# Shaping a Nanobody Surface Against a Bacterial Leucine-Rich Repeat Protein

Target, a leucine-rich repeat protein from Vibrio (possibly one domain of it): MTTHTLEVNDVKFDKETGTILSYEADYRDIEIPSHFDNVEVRTIGRNAFCHNCITNIILPNTLQRLEYGALSMNFITHIVVPESVEFIGEYALYMEDAEI

Starting binder, a nanobody of 124 residues: QVQLVESGGGLVQAGDSLTLSCAASGRGFRFYDFGWFRQHPGKEREFVASITGDDRRTYYADSVKGRFTISRDDVKNMVYLQMNSLKPEDTAVYYCAADLGRYGDDPRREYEYWGQGTQVTVSS

Predicted structure:
Amino acid sequence: MTTHTLEVNDVKFDKETGTILSYEADYRDIEIPSHFDNVEVRTIGRNAFCHNCITNIILPNTLQRLEYGALSMNFITHIVVPESVEFIGEYALYMEDAEI
Amino acid sequence: QVQLVESGGGLVQAGDSLTLSCAASGRGFRFYDFGWFRQHPGKEREFVASITGDDRRTYYADSVKGRFTISRDDVKNMVYLQMNSLKPEDTAVYYCAADLGRYGDDPRREYEYWGQGTQVTVSS
Repeated sequence: MTTHTLEVNDVKFDKETGTILSYEADYRDIEIPSHFDNVEVRTIGRNAFCHNCITNIILPNTLQRLEYGALSMNFITHIVVPESVEFIGEYALYMEDAEI
Repeated sequence: QVQLVESGGGLVQAGDSLTLSCAASGRGFRFYDFGWFRQHPGKEREFVASITGDDRRTYYADSVKGRFTISRDDVKNMVYLQMNSLKPEDTAVYYCAADLGRYGDDPRREYEYWGQGTQVTVSS
């Protein structure tokens, strides 16, 4: 199992707020680093990783917020939410059951 | 991969009401923003209304405010456009559209998925 640490070009990232706006790559076993270009990753935005077939994701200890649907509709069965996270939006971790 | 099928179009008289329906298929309906757009003969498609997935905020074109209402039913996977006080100027093909809504997105943006359209004709 090879976990890919995301680089800034794997996402759309808002440097002013430290927000990942969307996931732009195809890796399924991923780690979100604590920084992109020396800016802390603080928020995973609305639907940012929605529908990306992700099986594993490691969240950074800089993360403060998971917005609505942030990690939804993937195949994540176990996730560690860092103590730094102070807000988890509705359906942020929602996974629809796979039929197969 | 969302499929959208509009229904409810037809010929009505000015001042009448009509409800358009949009049936959505695919997974994760609650995460999508939905919009209605329309295309008048010989013109480009224009925004009519939208509703967000997260908090169900609604947006309307100025030409339809107070007359049209967009709504969604996340249990039945349906989107509706209630059109009241119809005018001949509302005559158009109406399209249902869907797009995953992300932070900062314009509610009037070009959406990713589109239905085939349904004709609404308002006679004077």

Residues are numbered sequentially along each chain as shown, so the nanobody numbers follow no antibody scheme. Every structure and every effect on binding described here was computed, the effects coming from a structure prediction model's scoring of the interface; nothing was measured.

The site on the target combines a short strand stretch, L21 to Y23, with loops that carry R46, N47, C50 and H51, then Y68 to M73, and finally Y91, Y94 and E96. In the starting model the nanobody met it with all three of its binding loops. From CDR1, F31 lay across N47, C50, Y68, G69, S72, M73, Y91 and Y94, while R30 reached Y68, Y91 and Y94, and D33 formed a salt bridge with the target's R46. From CDR2, D54 also paired with R46. From CDR3, residues 100 to 103 covered the target from L21 to H51. At each step below, mutations were made in the best-ranked design so far, called the template.

## 1. L100I and R102K

Both mutations fell in CDR3. The binder's L100 rested against the target's C50 and H51, and its R102 lay on S22 while its side chain hydrogen-bonded to the backbone of N47. The double mutant ranked higher than the template in the predictions and replaced it. I100 now touched N47 and C50, and K102 hydrogen-bonded to S22 while lying against S22 and N47. Both replacements were conservative, one greasy side chain for another and one positive charge for another, which probably let the loop keep its general character. The two effects cannot be separated.

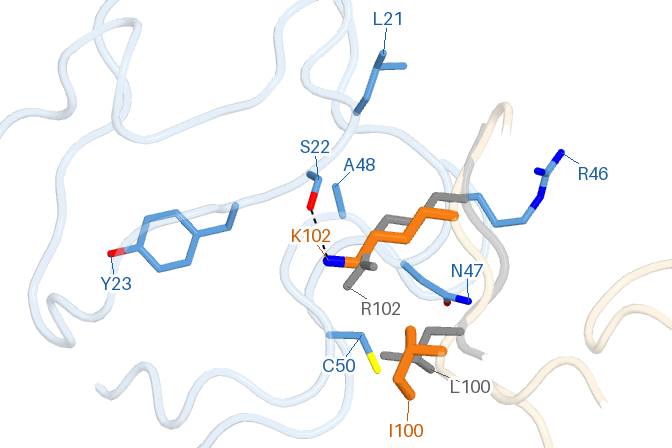
Close-up of L100I and R102K beside the target's S22, N47 and C50, with the old side chains in gray, the new ones in orange and the target's residues in blue. The close-ups each come from a single predicted structure, whose polar contacts are dashed; the description keeps to bonds found in a majority of the models.

## 2. G53S and R56G

These two lay in CDR2. G53 made only light contact with the target's Y68, and R56 had no lasting contact with the target. The predicted rank was again higher, and the pair was carried forward. S53 hydrogen-bonded to R46 and N47, whereas G56 stayed as uninvolved as the arginine before it. Nearby, the backbone of K102 gained a hydrogen bond to R46, while D54 lost its salt bridge to the same residue. Serine probably helped by offering a polar side chain where glycine had none, though the contribution of R56G is unknown.

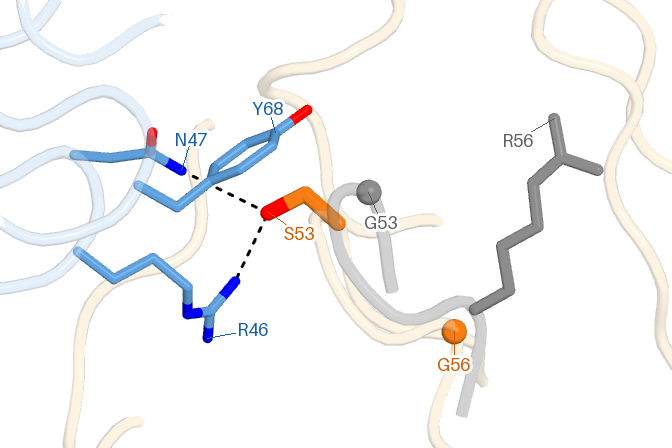
Close-up of G53S and R56G, with the target's R46, N47 and Y68.

## 3. R27G, G101D and Y103D

The binder's R27, in CDR1, lay near the target's E96, D97 and E99. In CDR3, the backbone of G101 hydrogen-bonded to N47, and Y103 rested on G45, R46 and E67. This triple mutant ranked far lower by prediction, so the template stayed as it was. G27 kept only a faint contact with M73 and E96, D101 formed a salt bridge with R46, and D103 lay against R46. The backbone hydrogen bonds from R30 to Y68 and from F31 to N47 disappeared, as did the salt bridge between D33 and R46. The new charge pair at D101 may not have made up for those losses, but three mutations came together and none can be blamed alone.

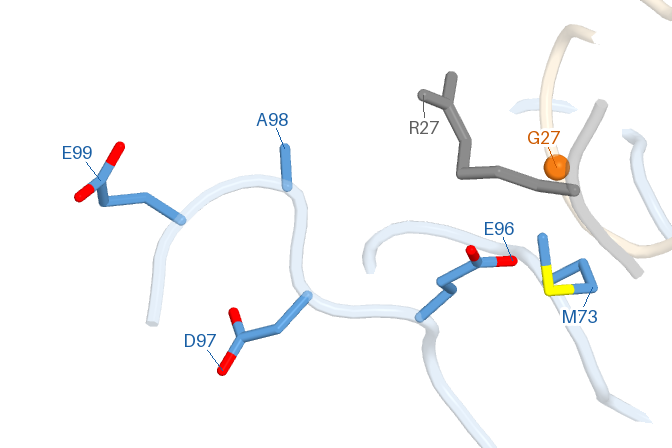
Close-up of R27G near the target's M73, E96, D97 and E99.

## 4. R27G, S53T and Y103D

Two of these mutations also appeared in step 3; here they were joined by S53T instead of G101D. In the template, R27 lay near E96, D97 and E99, S53 hydrogen-bonded to R46 and N47, and Y103 rested on G45, R46 and E67. This combination ranked higher in the computed comparison and became the new template. D103 formed a salt bridge with R46, and its side chain also hydrogen-bonded to that residue's backbone. G27 only grazed E96, and T53 lightly touched R46, N47 and Y68. The salt bridge from D33 to R46 and the backbone hydrogen bond from K102 to R46 were both lost. An acidic side chain opposite the positively charged R46 is a plausible source of the gain, though no single mutation was isolated.

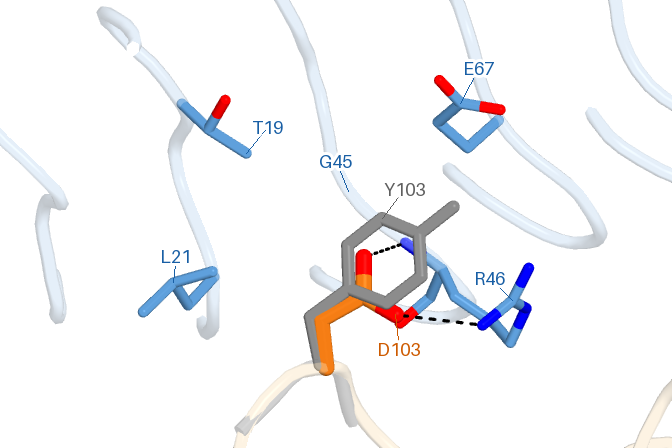
Close-up of Y103D, with the target's L21, G45, R46 and E67.

## 5. G101D and G104S

In CDR3, the backbone of G101 hydrogen-bonded to the target's N47, while G104 had no steady contact. The pair ranked far lower in the predictions and was set aside. D101 kept the backbone bond to N47 and added a salt bridge with R46, and S104 brushed L21. Yet R30 lost its backbone bond to Y68, and F31 lost both its backbone bond to N47 and its contact with that residue. As in step 3, an added charge pair came with a weakened CDR1, which may explain the drop.

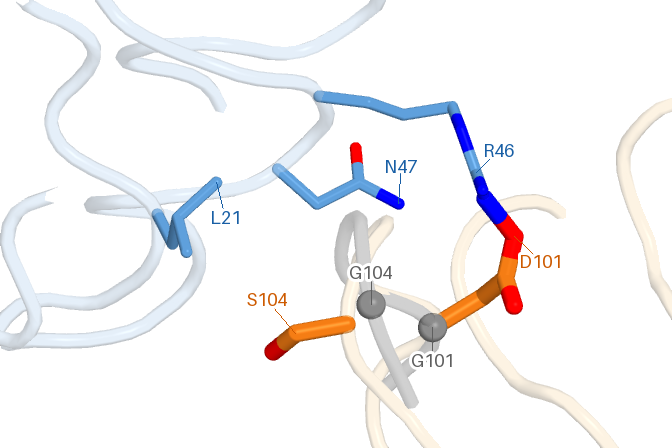
Close-up of G101D and G104S, with the target's L21, R46 and N47.

## 6. F31G and D103Y

F31 was the broadest contact in CDR1, touching N47, C50, Y68, G69, S72, M73, Y91 and Y94, with a backbone hydrogen bond to N47. D103 held R46 through a salt bridge and a hydrogen bond to its backbone. With both replaced, the design ranked far lower by prediction, and the template was kept. The model gave no dependable placement for the altered complex, so no new contacts can be read from it. Glycine has no side chain to cover the area the phenyl ring had filled, which is a likely part of the reason, alongside the lost acid at 103.

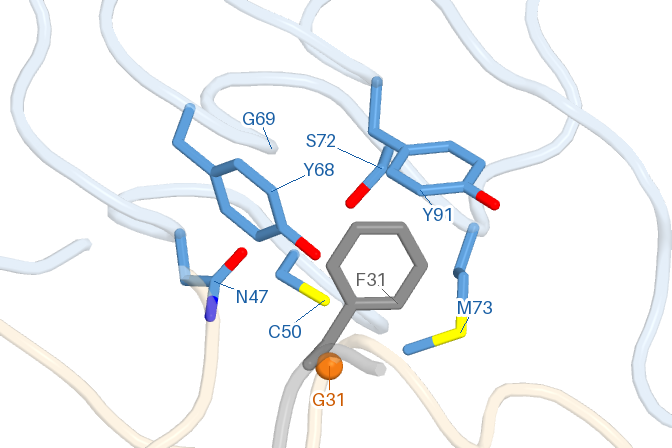
Close-up of F31G, with the target's N47, C50, Y68, S72, M73 and Y91.

## 7. D54L and I100M

D54, in CDR2, lay against R46 and Y68 and formed a salt bridge with R46. I100, in CDR3, rested on N47 and C50. The predicted rank fell far below the template's, which remained in place. L54 still lay on R46 and Y68 but could not form the salt bridge, and M100 touched the same two residues as isoleucine had. R57 no longer sat close to R46. A greasy side chain may suit the spot beside a charged arginine poorly, though I100M could also have contributed.

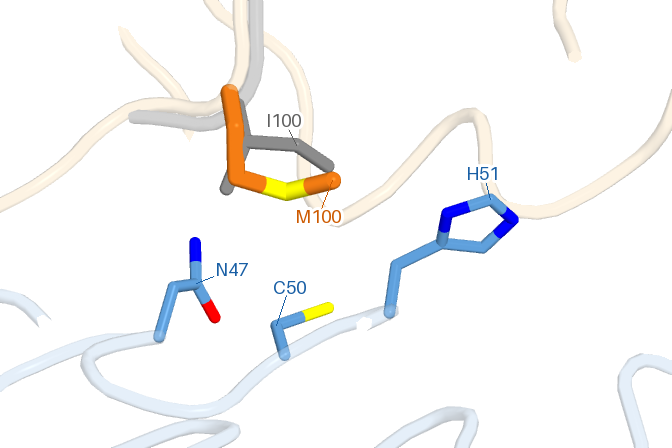
Close-up of I100M, with the target's N47, C50 and H51.

## 8. T53I and D103F

T53 made light contact with the target's R46, N47 and Y68, while D103 bound R46 by charge and by a hydrogen bond to its backbone. This pair ranked far lower in the computed comparison and was not kept. I53 lay more firmly on R46 and Y68, but F103 turned to L21 and gave up every listed contact with R46. D54 lost its contact with Y68, and K102 its contact with A48. Losing the acid opposite R46 probably mattered, though T53I was changed at the same time.

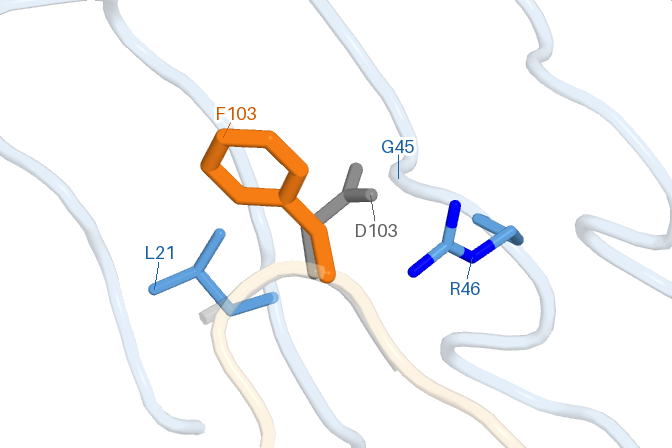
Close-up of D103F, with the target's L21, G45 and R46.

## 9. R30G and D54W

R30 made a backbone hydrogen bond to the target's Y68 and lay against Y91; D54 touched R46 and Y68 and formed a salt bridge with R46. Predicted binding ranked far lower, leaving the template unchanged. G30 merely skimmed Y68. W54 still covered R46 and Y68 but lacked the charge for a salt bridge, and I100 picked up a contact with H51. Both positions lost something, so the likely cause is shared between a missing side chain at 30 and a bulky, uncharged one at 54.

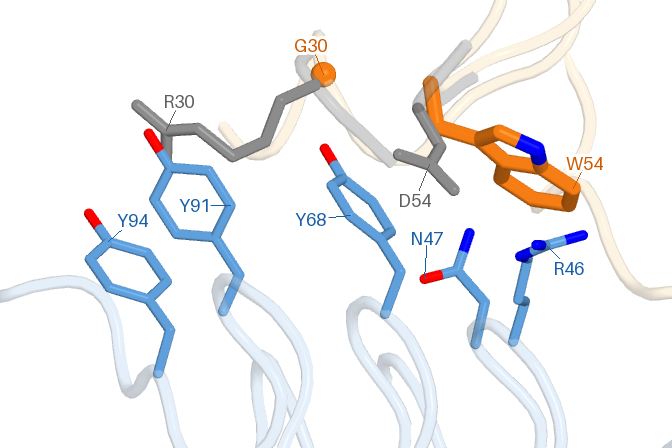
Close-up of R30G and D54W, with the target's R46, Y68, Y91 and Y94.

## 10. Y32N and I100L

The binder's Y32, in CDR1, only skimmed the target's H51, and I100 rested on N47 and C50. The double mutant ranked far lower in the predictions, and neither mutation was carried forward. N32 made no lasting contact, L100 kept C50 but lost N47, and K102 lost A48. The nanobody as a whole also shifted on the target. These small local losses do not clearly account for so large a fall.

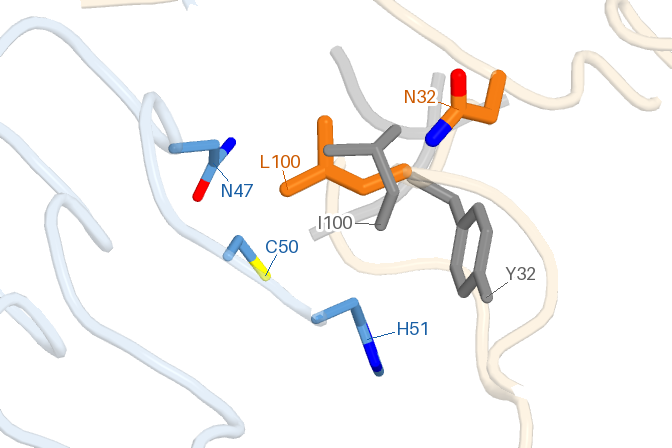
Close-up of Y32N and I100L, with the target's N47, C50 and H51.

## 11. R30Y and K102Y

R30 hydrogen-bonded through its backbone to Y68 and lay against Y91. K102 hydrogen-bonded to S22 and rested on S22, N47 and A48. With tyrosine at both positions, the design ranked far lower by prediction, and the template stood. Y30 kept both of arginine's contacts. Y102 still covered S22, N47 and A48 and gained a backbone hydrogen bond to R46, where D33 and the backbone of G101 also formed new links. The contacts do not explain the result.

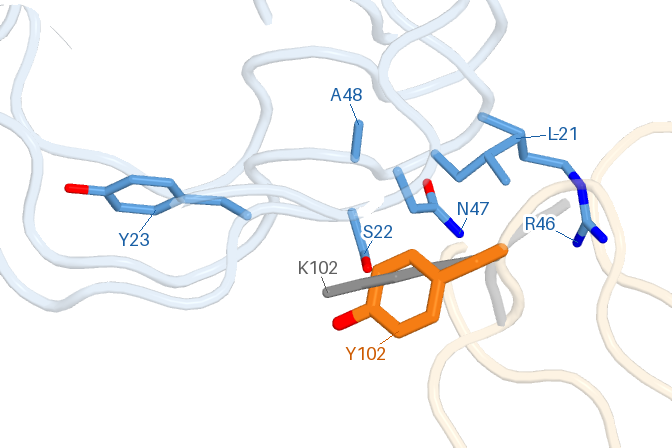
Close-up of K102Y, with the target's S22, R46, N47 and A48.

## 12. G28R and F31V

G28 lightly touched the target's M73 and E96, and F31 spread over its eight residues from N47 to Y94. This pair ranked far lower in the computed comparison and was dropped. R28 settled against M73. V31 kept the backbone hydrogen bond to N47, but its side chain reached only C50. New links to R46 from D33 and T53 did not prevent the fall. Valine is probably too small to replace the broad contact of the ring, although G28R was not tested separately.

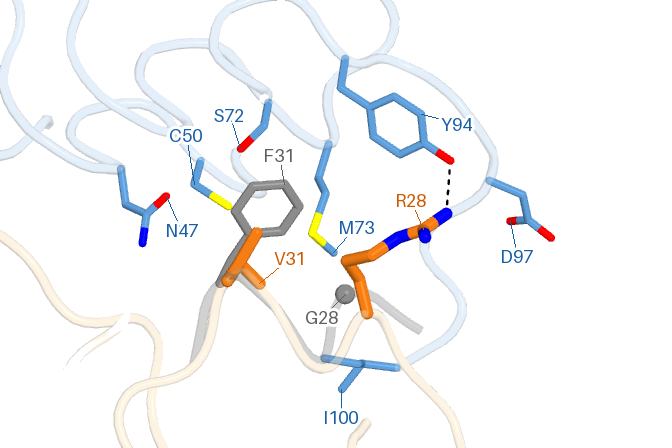
Close-up of G28R and F31V, with the target's N47, C50, S72, M73 and Y94.

## 13. T53S, G101D and G104S

T53 made light contact with R46, N47 and Y68, the backbone of G101 hydrogen-bonded to N47, and G104 had no steady partner. The triple mutant ranked far lower in the predictions, so the template carried on. S53 grazed only R46, and S104 only L21. D101 made a salt bridge with R46 and backbone hydrogen bonds to R46 and N47. Once more, the backbone bonds from R30 to Y68 and from F31 to N47 were gone. The pattern of steps 3 and 5 recurred, suggesting that a charged side chain at 101 costs more in CDR1 than it earns at R46.

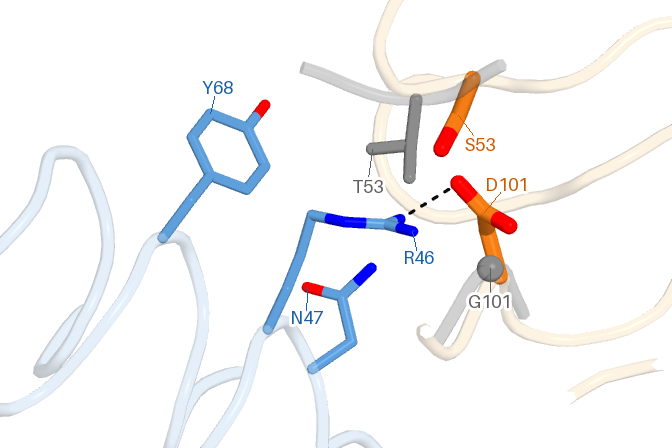
Close-up of T53S and G101D, with the target's R46, N47 and Y68.

## 14. D54Q and K102N

D54 lay on R46 and Y68 with a salt bridge to R46, and K102 hydrogen-bonded to S22 while resting on S22, N47 and A48. The predicted rank was about level with the template's, and the template was retained. Q54 kept the contacts with R46 and Y68 without the salt bridge. N102 lay on S22, and its side chain hydrogen-bonded to the backbone of R46 and N47. Both replacements stayed polar, which may be why little changed, though opposing effects could also have cancelled.

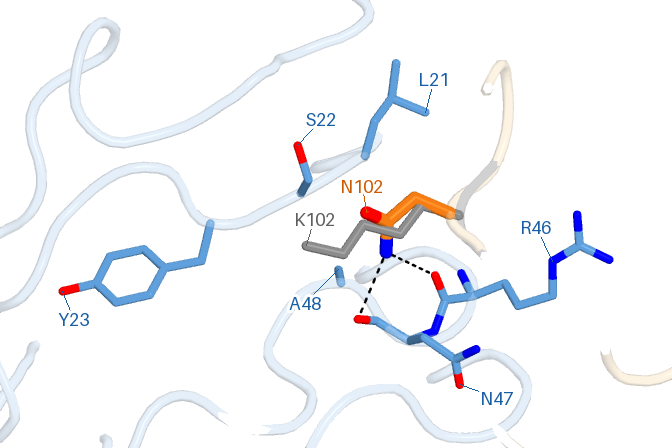
Close-up of K102N, with the target's S22, R46, N47 and A48.

## 15. F31L and G101R

F31 covered the target from N47 to Y94, and the backbone of G101 hydrogen-bonded to N47. Together, the two mutations ranked far lower by prediction and were not adopted. The model did not settle on a reliable arrangement, so the new contacts are unknown. Leucine is greasy but lacks the aromatic ring, and arginine puts a large side chain where glycine had none; either change could have contributed.

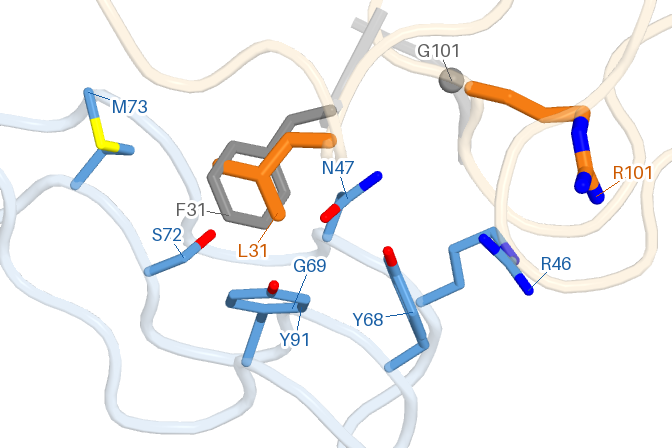
Close-up of F31L and G101R, with the target's R46, N47, Y68, M73 and Y91.

## 16. R57G and G101K

R57, in CDR2, sat close to the target's R46, positive beside positive, and the backbone of G101 hydrogen-bonded to N47. The design ranked far lower in the computed comparison, and the template was kept. G57 had no steady contact, while K101 retained the backbone bond to N47. The backbone bonds from R30 to Y68 and from F31 to N47 vanished, and D54 lost Y68. Removing a like-charge neighbor brought no visible benefit in this pairing. The added bulk at 101 is a possible cause, since aspartate there had been accompanied by the same two backbone losses.

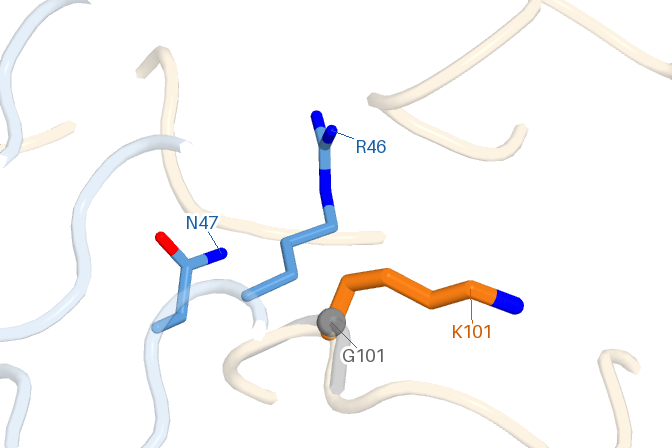
Close-up of G101K, with the target's R46 and N47.

## 17. R30T and F31Y

R30 made its backbone hydrogen bond to Y68 and lay on Y91, while F31 spanned the target's residues from N47 to Y94. This pair ranked far lower in the predictions, and the template again stayed. T30 kept the backbone bond but lost Y91. Y31 retained most of phenylalanine's contacts, though not those with Y68 and Y94. D33 regained its salt bridge with R46, and the backbone of G101 bonded to R46 as well. Tyrosine keeps the ring but adds a polar hydroxyl, which may suit this spot less well; R30T may also have contributed.

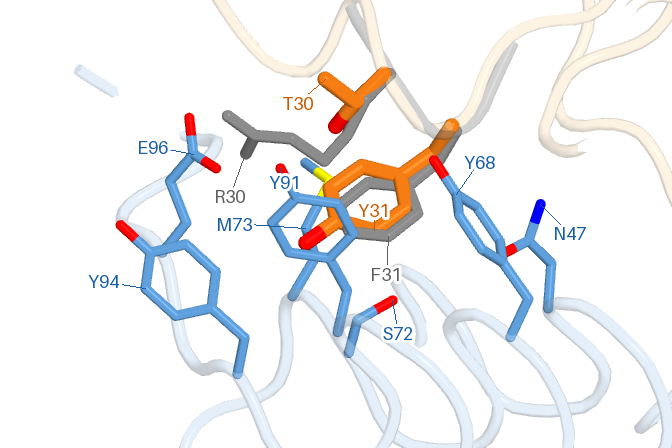
Close-up of R30T and F31Y, with the target's N47, Y68, M73, Y91 and Y94.

## The resulting design

The best-ranked design was the template established in step 4. It differs from the starting nanobody by R27G, G53T, R56G, L100I, R102K and Y103D, and it ranked far higher than the start in the predictions, with a confidently modelled interface.

Final binder: QVQLVESGGGLVQAGDSLTLSCAASGGGFRFYDFGWFRQHPGKEREFVASITTDDGRTYYADSVKGRFTISRDDVKNMVYLQMNSLKPEDTAVYYCAADIGKDGDDPRREYEYWGQGTQVTVSS

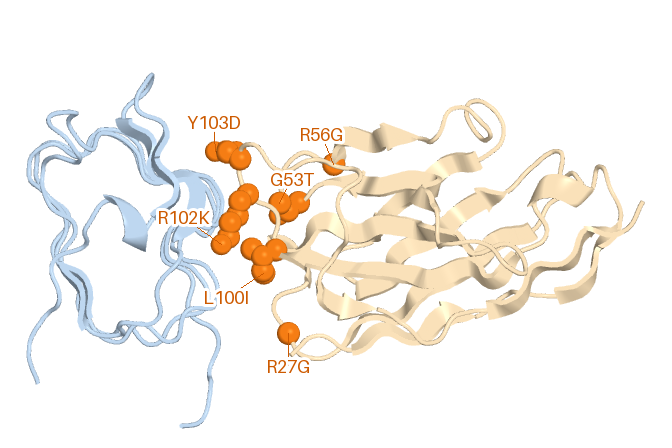
The whole final complex, with the target in pale blue, the binder in pale orange and the side chains that differ from the start shown as orange spheres.

## What this target wants from a binder

The predictions favor phenylalanine at 31, the center of the CDR1 contact. Glycine, valine, leucine and tyrosine all ranked far lower there, each alongside another mutation. R30 beside it also seems worth keeping: glycine, tyrosine and threonine all came with large drops, though never alone, and the tyrosine case shows that contacts do not tell the whole story.

The target's R46 favors an acidic partner at 103. Aspartate there was part of a gain, and both attempts to put an aromatic residue back came with large losses, although aspartate could not rescue the combination that included G101D. At 54 a polar side chain looks preferable to leucine or tryptophan; glutamine held level alongside K102N, so the salt bridge itself may not be essential.

Position 101 is best left as glycine. Aspartate, lysine and arginine all accompanied large drops, even when aspartate gained a salt bridge, so more charge pairs do not guarantee a better predicted interface. At 100, isoleucine is favored over leucine and methionine. At 102, lysine served well and asparagine may be tolerated, while tyrosine came with a large drop. At 53, small polar side chains accompanied both gains at that position, and isoleucine came with a loss.

Most of these lessons rest on mutations made together, so they are best treated as leads to test one at a time.